Designing a nanobody against the urease accessory protein UreE

This site asks a binder to cover a surface crowded with arginines, whose charged tips are costly to strip of water unless they find polar partners. Among them lie a few hydrophobic side chains and an aspartate. The target is UreE from Gammaproteobacteria, and the binder is a 125-residue nanobody. All structures and binding effects here are inferred by computation, and none has been observed experimentally.

Target sequence: MIRLTRKSDQAVDTGVSLTLTYDQRIRSRLRVLLDDGREAGIFLERGICLRDGDSLISEDGLAVRVRAGDEALSCVRCDDPLLFARACYHLGNRHVALQIGPGRLSYPHDHVLDAMLRGLGLEVGLEQAPFEPEPGAYGAGHHAHDHRHHHDG

Starting nanobody: QVQLVESGGGSVQAGGSLRLSCVASGDTEFSLDWGWFRQAPGKEREGVAALRDSNGNTYYADSVKGRFTVSLDNAKNTVYLQMNSLKPEDTALYYCAATEEYIRDWTDESEYDYWGQGTQVTVSA

This is the structural model for those sequences.
Amino acid sequence: MIRLTRKSDQAVDTGVSLTLTYDQRIRSRLRVLLDDGREAGIFLERGICLRDGDSLISEDGLAVRVRAGDEALSCVRCDDPLLFARACYHLGNRHVALQIGPGRLSYPHDHVLDAMLRGLGLEVGLEQAPFEPEPGAYGAGHHAHDHRHHHDG
Amino acid sequence: QVQLVESGGGSVQAGGSLRLSCVASGDTEFSLDWGWFRQAPGKEREGVAALRDSNGNTYYADSVKGRFTVSLDNAKNTVYLQMNSLKPEDTALYYCAATEEYIRDWTDESEYDYWGQGTQVTVSA
């Protein structure tokens, strides 16, 4: 098994890639398959989020490019600023990771959340796309080392 | 690949506290998402609490919110369930569960690959 132990922000074109969903890109220790079918393990510090185009480096010096894979997303477009803000508030209150742009949002597809937003008067669509949600309010690279960290969900 | 062993069960009077432990052994170098389930006599097994290792997020059944706390000690590959203000209704066989996959519905037993044998908790009035 190839052991991927370092992240580099420099793009390295090796022809070797690894396709991951968002949930996989936020895990610190993860069993994966490279796109060529070789078995690998990711072993990184907690709190590191892998982005599309990042490189992982193996113990033996192999560079592997990370690709953000398509995943099922619920999508909303809304030109009403108050209604849009309410949608983000209710999803955020439920600790939902959101990808937010001007008048648009998306989240991992969830029938219950879709129904809640439709109840607010929003139209909810479905798409297959890479998911890159908003970073935490404390900035990129923030580490959550609090062993007593607790979320209501 | 992974074996789970619960401990810390026992008998306690209502209002008391217990701390359950679940130790993972075997192939434990990868992150786990954890769940605690319980089964009372004559009832179906139900989710009690869960912890996602990657971000530390925790989840609780409404019936235990504010009384139970799940925590993880990664150095020991051990998850804990601190149970305070215990009620007779908490009497059950408590199971530890875990998976290497990301859990979508923490209450869904089918999302967990590894299960312990259970530890009995008995709360007398």
């Amino acid at each position: 098994m190839i052991r991927l132990t370092r992240k580099s922000d420099q793009a390295v074109d090796t022809g070797v890639s690894l396709t991951l969903t968002y949930d996989q890109r936020i895990r610190s220790r993860l069993r994966v398959l490279l796109d060529d079918g070789r078995e690998a393990g990711i072993f990184l510090e907690r709190g590191i989020c892998l982005r599309d185009g990042d490189s992982l480096i193996s113990e033996d010096g192999l560079a592997v490019r990370v690709r953000a894979g398509d995943e099922a997303l619920s999508c909303v477009r809304c030109d009403d600023p108050l209604l849009f803000a309410r949608a983000c508030y209710h999803l955020g209150n439920r600790h939902v990771a959101l990808q937010i742009g001007p008048g648009r949002l998306s989240y991992p597809h969830d029938h219950v959340l879709d129904a809640m937003l439709r109840g607010l008067g929003l139209e909810v669509g479905l798409e297959q796309a890479p998911f890159e949600p908003e970073p935490g309010a404390y900035g990129a690279g923030h580490h959550a080392h609090d062993h007593r960290h607790h979320h209501d969900g | 690949q992974v074996q789970l062993v619960e401990s810390g069960g026992g008998s306690v009077q209502a209002g008391g506290s217990l701390r359950l432990s679940c130790v993972a052994s075997g192939d434990t170098e990868f992150s786990l998402d954890w769940g605690w389930f319980r089964q009372a006599p004559g009832k179906e097994r139900e989710g009690v609490a869960a912890l996602r290792d990657s971000n530390g997020n925790t989840y609780y059944a409404d019936s235990v919110k504010g009384r139970f706390t799940v925590s993880l000690d990664n150095a020991k590959n051990t998850v804990y369930l601190q149970m305070n203000s215990l009620k007779p209704e908490d009497t059950a066989l408590y199971y530890c569960a875990a998976t290497e996959e990301y859990i979508r519905d923490w209450t869904d037993e089918s999302e967990y690959d590894y299960w312990g044998q259970g530890t009995q908790v008995t709360v007398s009035a």

Residues are numbered sequentially along each chain, without an antibody numbering scheme. The starting design, which serves as the first lead, reaches the target with all three binding loops, CDR1, CDR2 and CDR3. In CDR1, Phe30 nestles among the target's Met1, Arg29, Leu30, Arg31, Gly41 and Phe43.

Round 1. The mutations are glycine in place of Glu29 in CDR1 and phenylalanine in place of Arg104 in CDR3. Glu29 forms a salt bridge with the target's Arg3 and rests on its Phe43, while Arg104 pairs with its Asp23. For this binder, the combination is predicted to hinder binding greatly. No reliable bound arrangement emerges. Removing two charge pairs is a plausible cause, though their shares cannot be separated.

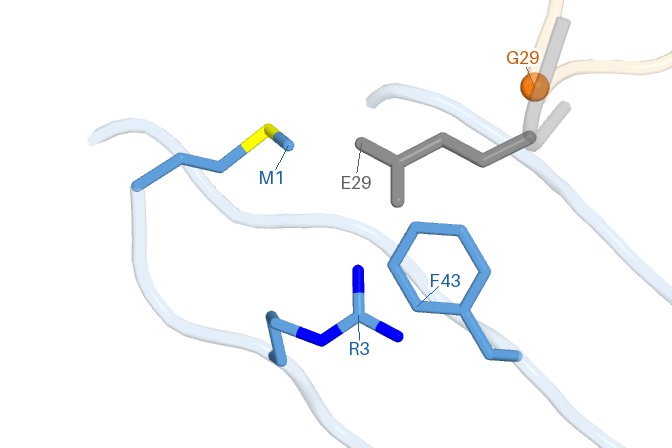
Glycine in place of Glu29 near the target's Met1, Arg3 and Phe43, with the old side chain gray, the new one orange and target residues blue. The close-ups each come from a single predicted structure, whose polar contacts are dashed; the discussion ignores those that don't recur across predictions.

Round 2. Tyrosine goes in place of both Glu29, the partner of the target's Arg3, and Ser54, which lies in CDR2 against the target's Ile26 and Arg27. Introducing these rings sharply lowers the predicted affinity. The binder finds no dependable pose. Tyrosine cannot supply the glutamate's charge, and it may be too bulky for the serine's space.

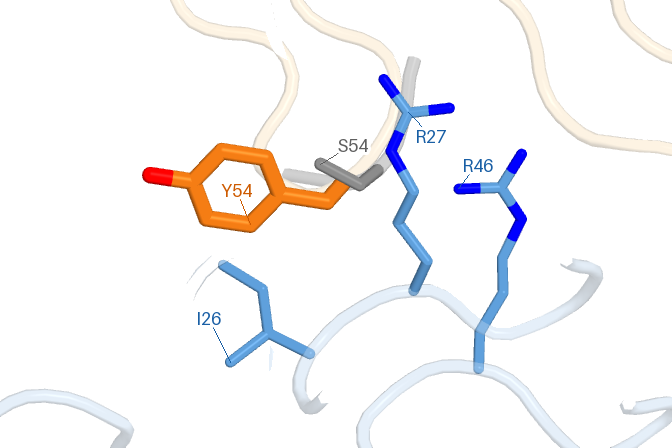
Tyrosine in place of Ser54, with the target's Ile26, Arg27 and Arg46.

Round 3. Serine goes in place of Asn57, a CDR2 residue that touches and hydrogen-bonds to His151 in the target's histidine-rich tail. The binder with this mutation is a comparable predicted hit to the current lead, which stays. Ser57 makes no lasting contact, so the original bond seems to be worth little, perhaps because the tail is mobile.

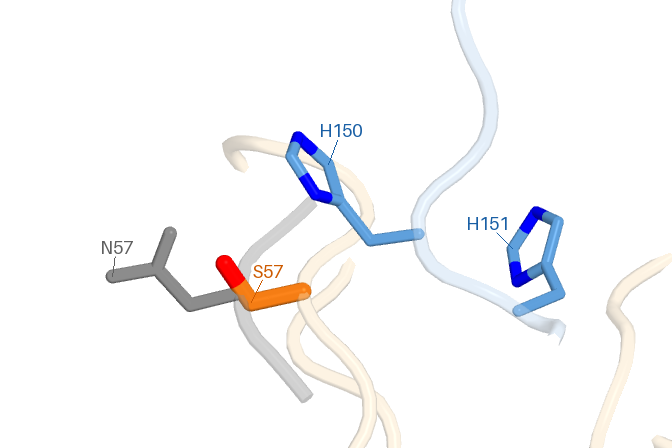
Serine in place of Asn57, with the target's His150 and His151.

Round 4. The mutation is methionine in place of Leu32, a CDR1 residue that only grazes the target's Arg27. When placed in the current lead, it shifts predicted binding unfavorably. Methionine grazes the same arginine, and the binder's pose moves. The contacts do not explain the loss, although leucine may help shape the loop.

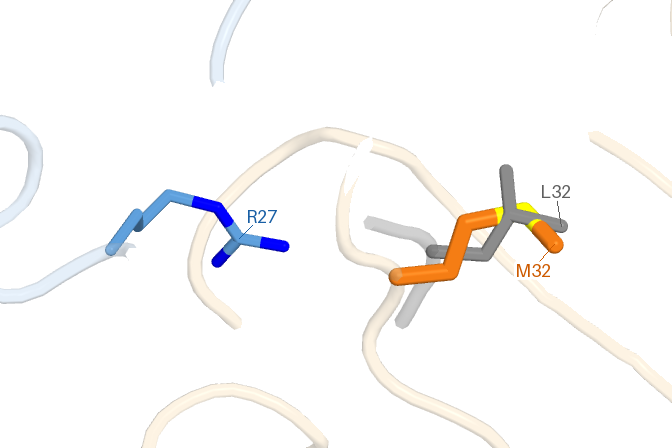
Methionine in place of Leu32, with the target's Arg27.

Round 5. This round combines lysine in place of Leu32, glutamate in place of Asp33 and tyrosine in place of Ser54. All three original residues meet the target's Arg27: Leu32 faintly, Asp33 through a salt bridge, and Ser54 while also touching its Ile26. Under these mutations, predicted affinity moves downward. There is no trustworthy pose to inspect, but added bulk and a new positive charge could both disturb the fit around that arginine.

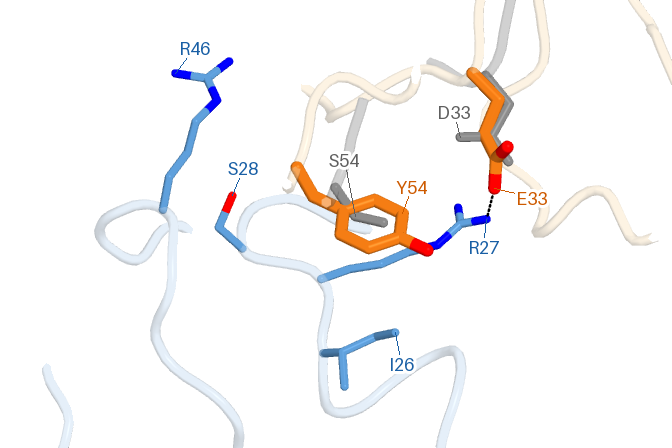
Tyrosine in place of Ser54 and glutamate in place of Asp33, with the target's Ile26, Arg27, Ser28 and Arg46.

Round 6. Glycine goes in place of Ser31, asparagine in place of Asp53 and aspartate in place of Ser54. In CDR1, Ser31 hydrogen-bonds to the target's Arg27 and the backbone of its Arg29. In CDR2, Asp53 pairs with the target's Arg46, and Ser54 lies against its Ile26 and Arg27. The computed result is much weaker binding. The complex is too uncertain to assign contacts. Glycine may loosen CDR1, and a charge beside the target's Ile26 may be poorly accommodated.

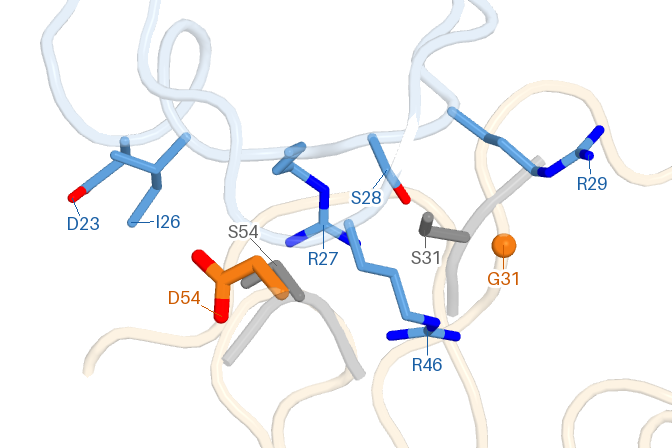
Glycine in place of Ser31 and aspartate in place of Ser54, laid onto the earlier design's pose, with the target's Ile26, Arg27, Arg29 and Arg46.

Round 7. The mutations are serine in place of Glu29, proline in place of Ser31 and phenylalanine in place of Tyr102. The original residues contact, respectively, the target's Arg3 and Phe43, its Arg27 and Arg29, and its Asp23. For this binder, the set is expected to hinder binding severely. No convincing pose is found. Proline has no backbone NH to donate and may disrupt the pairing with the target's Arg29, while serine gives up a salt bridge.

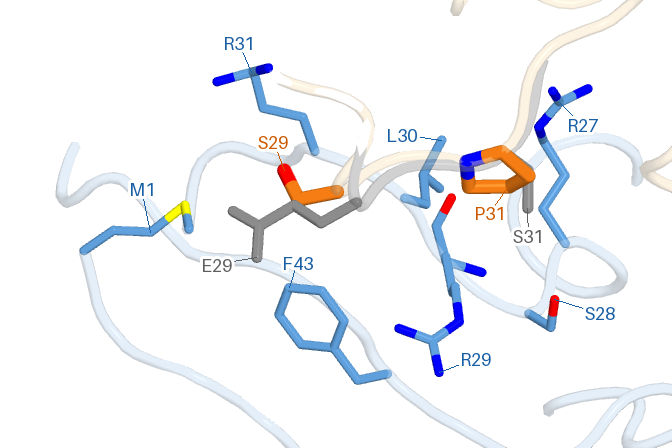
Proline in place of Ser31 and serine in place of Glu29, laid onto the earlier design's pose, with the target's Arg27, Arg29 and Phe43.

Round 8. Isoleucine goes in place of Asn57, which bonds to the target's His151, and tyrosine in place of Asp105, a CDR3 residue with no persistent contact. Introducing the pair raises the predicted affinity, and this variant becomes the current lead. Ile57 now rests on the target's His95, and Tyr105 on its Asp110 and His111. Either may help by burying more surface at the edge of the site.

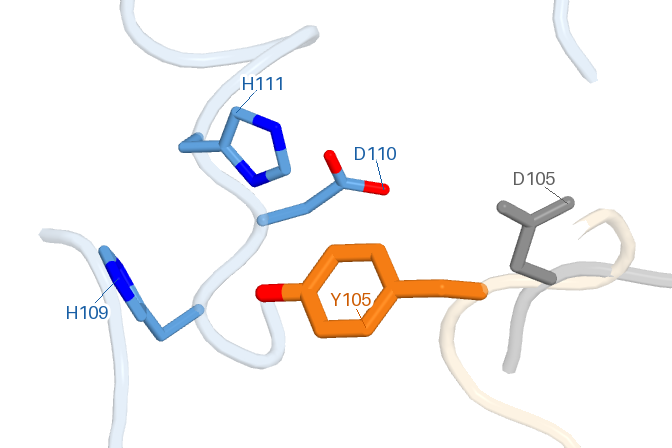
Tyrosine in place of Asp105, with the target's His109, Asp110 and His111.

Round 9. Arginine goes in place of Tyr102, which leans on the target's Asp23 from CDR3. The resulting binder is a weaker predicted hit than the current lead. Arg102 keeps that contact and even adds a salt bridge to Asp23. The new pair may not repay the cost of bringing a positive charge near the target's Arg27.

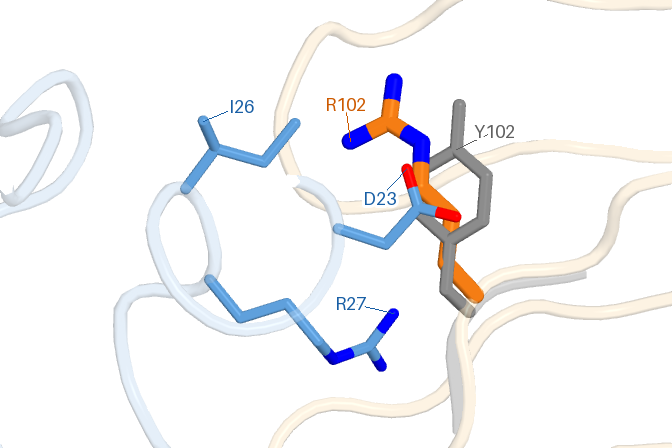
Arginine in place of Tyr102, with the target's Asp23, Ile26 and Arg27.

Round 10. The mutation is aspartate in place of Ser31, which in the current lead hydrogen-bonds to the target's Arg27, Ser28 and Arg29. It shifts predicted binding favorably and is carried forward. Asp31 keeps the backbone pairing with the target's Arg29, bonds to its Ser28, and adds salt bridges to its Arg29 and Arg46. The pose adjusts, and the binder's Glu101 gains a backbone hydrogen bond to the target's Arg27. A short carboxylate probably suits this spot because it accepts hydrogen bonds while answering two positive charges.

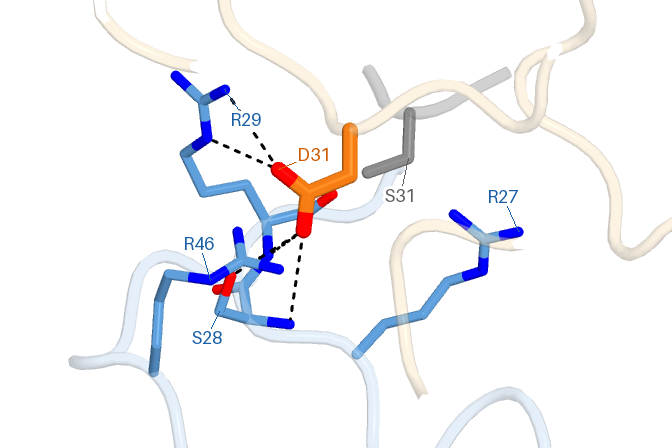
Aspartate in place of Ser31, with the target's Arg27, Ser28, Arg29 and Arg46.

Round 11. CDR2 receives serine in place of Asp53, threonine in place of Ile57 and arginine in place of Thr58. Asp53 pairs with the target's Arg46, Ile57 brushes its His95, and Thr58 has no stable partner. Under these mutations, predicted affinity moves steeply downward. In a shifted pose, Ser53 only skims the target's Arg27, Thr57 holds no contact, and Arg58 brushes its Asp152. Losing an acid while gaining a base may suit this positive surface poorly, but no single cause is isolated.

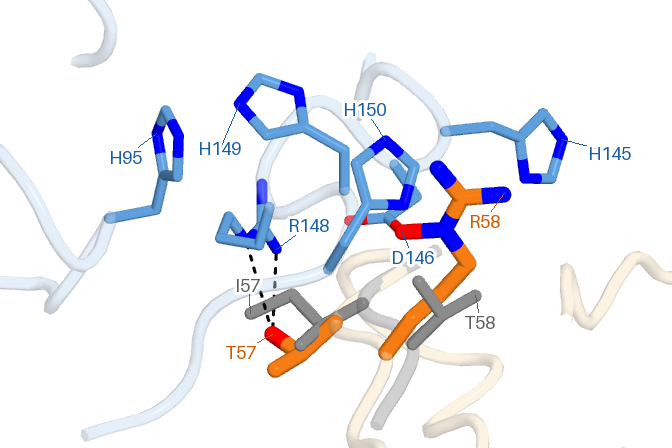
Arginine in place of Thr58 and threonine in place of Ile57, with the target's His95 and tail residues including Asp146, Arg148 and His149.

Round 12. Threonine goes in place of Tyr59, a CDR2 residue with no sustained target contact. Computed binding is essentially unaltered, and the current lead stands. The pose moves, but threonine finds no partner either, suggesting that the interface does not depend on this ring.

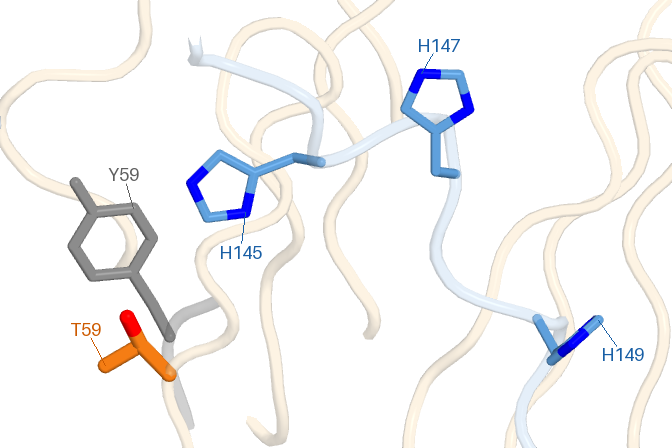
Threonine in place of Tyr59, with the target's His145, His147 and His149.

Round 13. The mutations are aspartate in place of Glu29, valine in place of Asn55 and tyrosine in place of Trp106. Glu29 engages the target's Arg3, Arg29 and Phe43, Asn55 grazes its Ile26, and Trp106 has no regular contact. For this binder, the trio is predicted to hinder binding. Asp29 retains only the backbone hydrogen bond to the target's Arg29, Val55 brushes its Ile26 and His142, and Tyr106 remains unengaged. As the pose shifts, the binder's Asp31 also loses the target's Arg46. Aspartate may be too short to do the glutamate's job, though the other mutations could contribute.

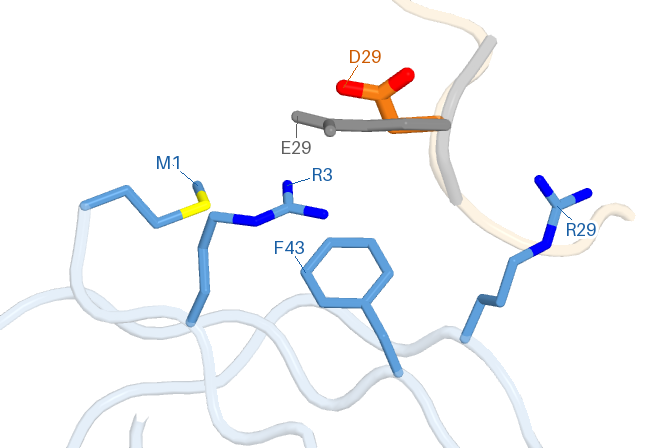
Aspartate in place of Glu29, with the target's Met1, Arg3, Arg29 and Phe43.

Round 14. CDR3 takes isoleucine in place of Glu100, which pairs with the target's Arg31, and serine in place of Tyr102, which rests on its Asp23. Introducing both keeps the predicted affinity about level, so neither is adopted. Ile100 lies against the target's Arg31, and Ser102 hydrogen-bonds to its Asp23 and Arg27. In the altered pose, the binder's Arg52 pairs with that Asp23 but approaches the like-charged Arg27. The binder's Thr28 gains a hydrogen bond, while its Glu101 and Arg104 lose theirs. These exchanges appear to cancel.

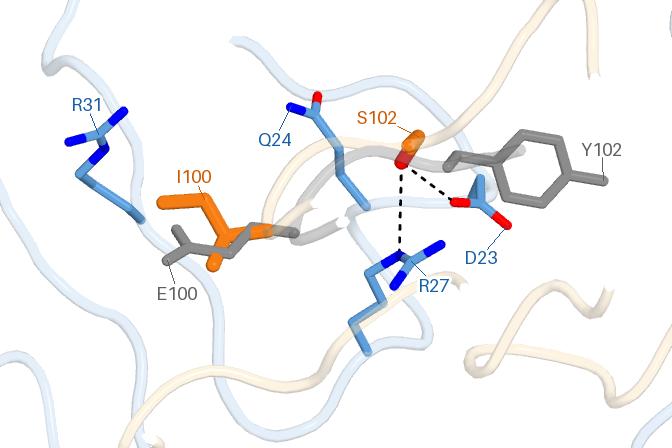
Serine in place of Tyr102 and isoleucine in place of Glu100, with the target's Asp23, Gln24, Arg27 and Arg31.

Round 15. Leucine goes in place of Trp106 and glutamine in place of Thr107, two CDR3 residues without consistent target contacts. This binder is predicted to be a comparable hit to the current lead, which is retained. The pose changes, yet neither new residue engages the target, probably because both sit outside the working interface.

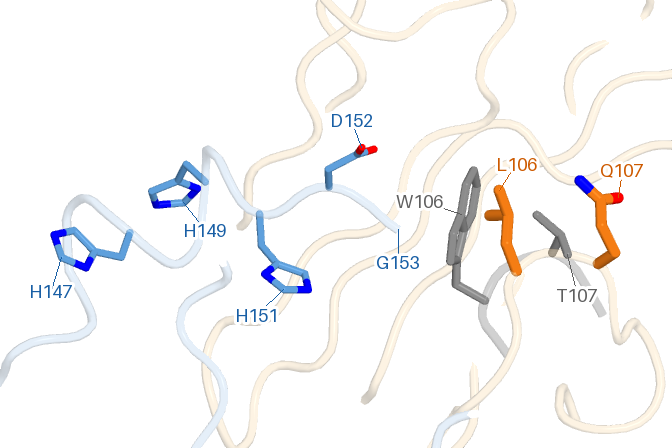
Glutamine in place of Thr107 and leucine in place of Trp106, with the target's His147, His149, His151, Asp152 and Gly153.

Round 16. The mutations are histidine in place of Gly56, proline in place of Tyr102 and serine in place of Asp113. Of the original residues, only Tyr102 steadily touches the target, at Asp23. Placed in the current lead, the three shift predicted binding favorably, and all are carried forward. Pro102 fits against the target's Asp23, Gln24 and Arg27, while His56 and Ser113 make no lasting contact. The pose shifts, pairing the binder's Arg52 with that Asp23 and releasing the backbone bond of its Glu101. A compact, rigid proline may seat CDR3 better, but indirect effects of the other two remain possible.

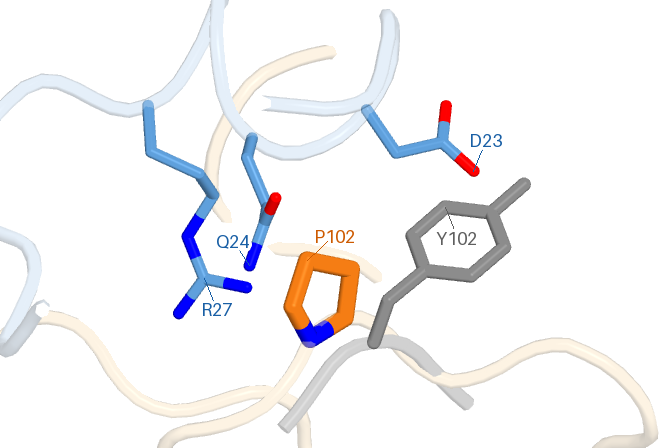
Proline in place of Tyr102, with the target's Asp23, Gln24 and Arg27.

Round 17. Aspartate goes in place of both Thr28 and Glu100, and tyrosine in place of Glu101. Thr28 skims the target's Arg29, Glu100 bonds to its Arg27 and Arg31, and Glu101 lightly touches its Gln24, Arg27 and Arg31. Under these mutations, predicted affinity falls a long way. Asp28 still only skims, and Asp100 keeps the salt bridge to the target's Arg31 but loses the backbone bond to its Arg27. Tyr101 lies on that Arg31, and the pose moves. A shorter acid beside a bulky ring may strain CDR3, but the contacts hardly explain so large a loss.

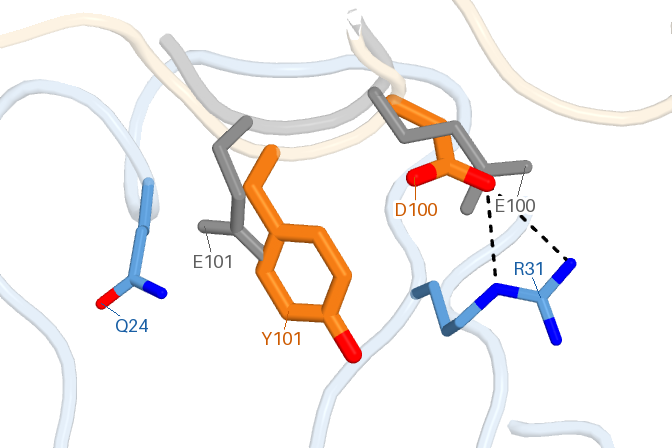
Aspartate in place of Glu100 and tyrosine in place of Glu101, with the target's Gln24 and Arg31.

Round 18. Threonine goes in place of Asp53, which forms a salt bridge with the target's Arg46. Computed binding is about the same, and the current lead is kept. In a shifted pose, Thr53 makes only glancing contact with that arginine. The bridge seems dispensable here, perhaps because the binder's Asp31 also pairs with Arg46 in the lead. This cautions against blaming position 53 alone for the losses in rounds 6 and 11.

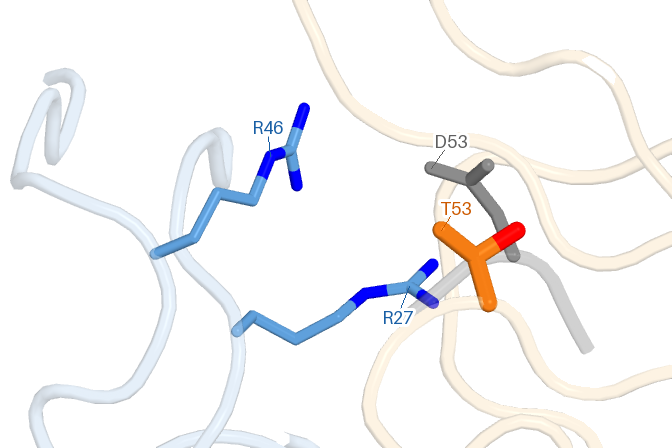
Threonine in place of Asp53, with the target's Arg27 and Arg46.

The best design overall comes from round 16 and differs from the start at Asp31, His56, Ile57, Pro102, Tyr105 and Ser113. It is predicted to bind far better than the starting nanobody, although its modelled interface is only moderately certain. The contacts that Ile57 and Tyr105 make in round 8 are no longer among its main ones.

Final nanobody: QVQLVESGGGSVQAGGSLRLSCVASGDTEFDLDWGWFRQAPGKEREGVAALRDSNHITYYADSVKGRFTVSLDNAKNTVYLQMNSLKPEDTALYYCAATEEPIRYWTDESEYSYWGQGTQVTVSA

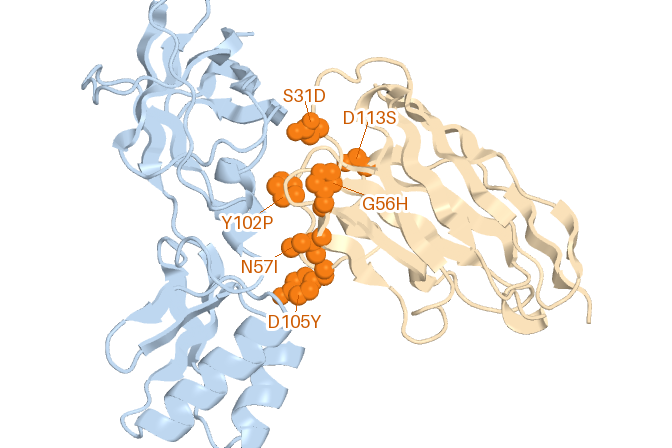
The whole final complex, with the target pale blue, the binder pale orange and the side chains that differ from the start as orange spheres.

For this target, the predictions favor a CDR1 that sets well-placed acids around Phe30, a broadly packed ring that is never varied here. Aspartate at binder position 31, facing the target's Arg29 and Arg46, is the only gain traced to a single mutation. Glu29 reaches the target's Arg3 and Phe43, and every variant replacing it fares worse, though always alongside other mutations. Asp33 and Glu100 pair with the target's Arg27 and Arg31, although the acid at 100 can be traded away together with a change at 102.

Near the target's Asp23, Ile26 and Arg27, the favored design uses compact residues, Ser54 and Pro102, with Arg52 supplying the charge partner for Asp23. Binder positions 53, 59, 106 and 107 tolerate at least some substitutions. The predictions argue against methionine at 32 and arginine at 102, and less directly against glycine or proline at 31 and bulk or charge at 54. They favor judging each salt bridge by its surroundings, since one can be added at a predicted loss and another removed at no evident cost.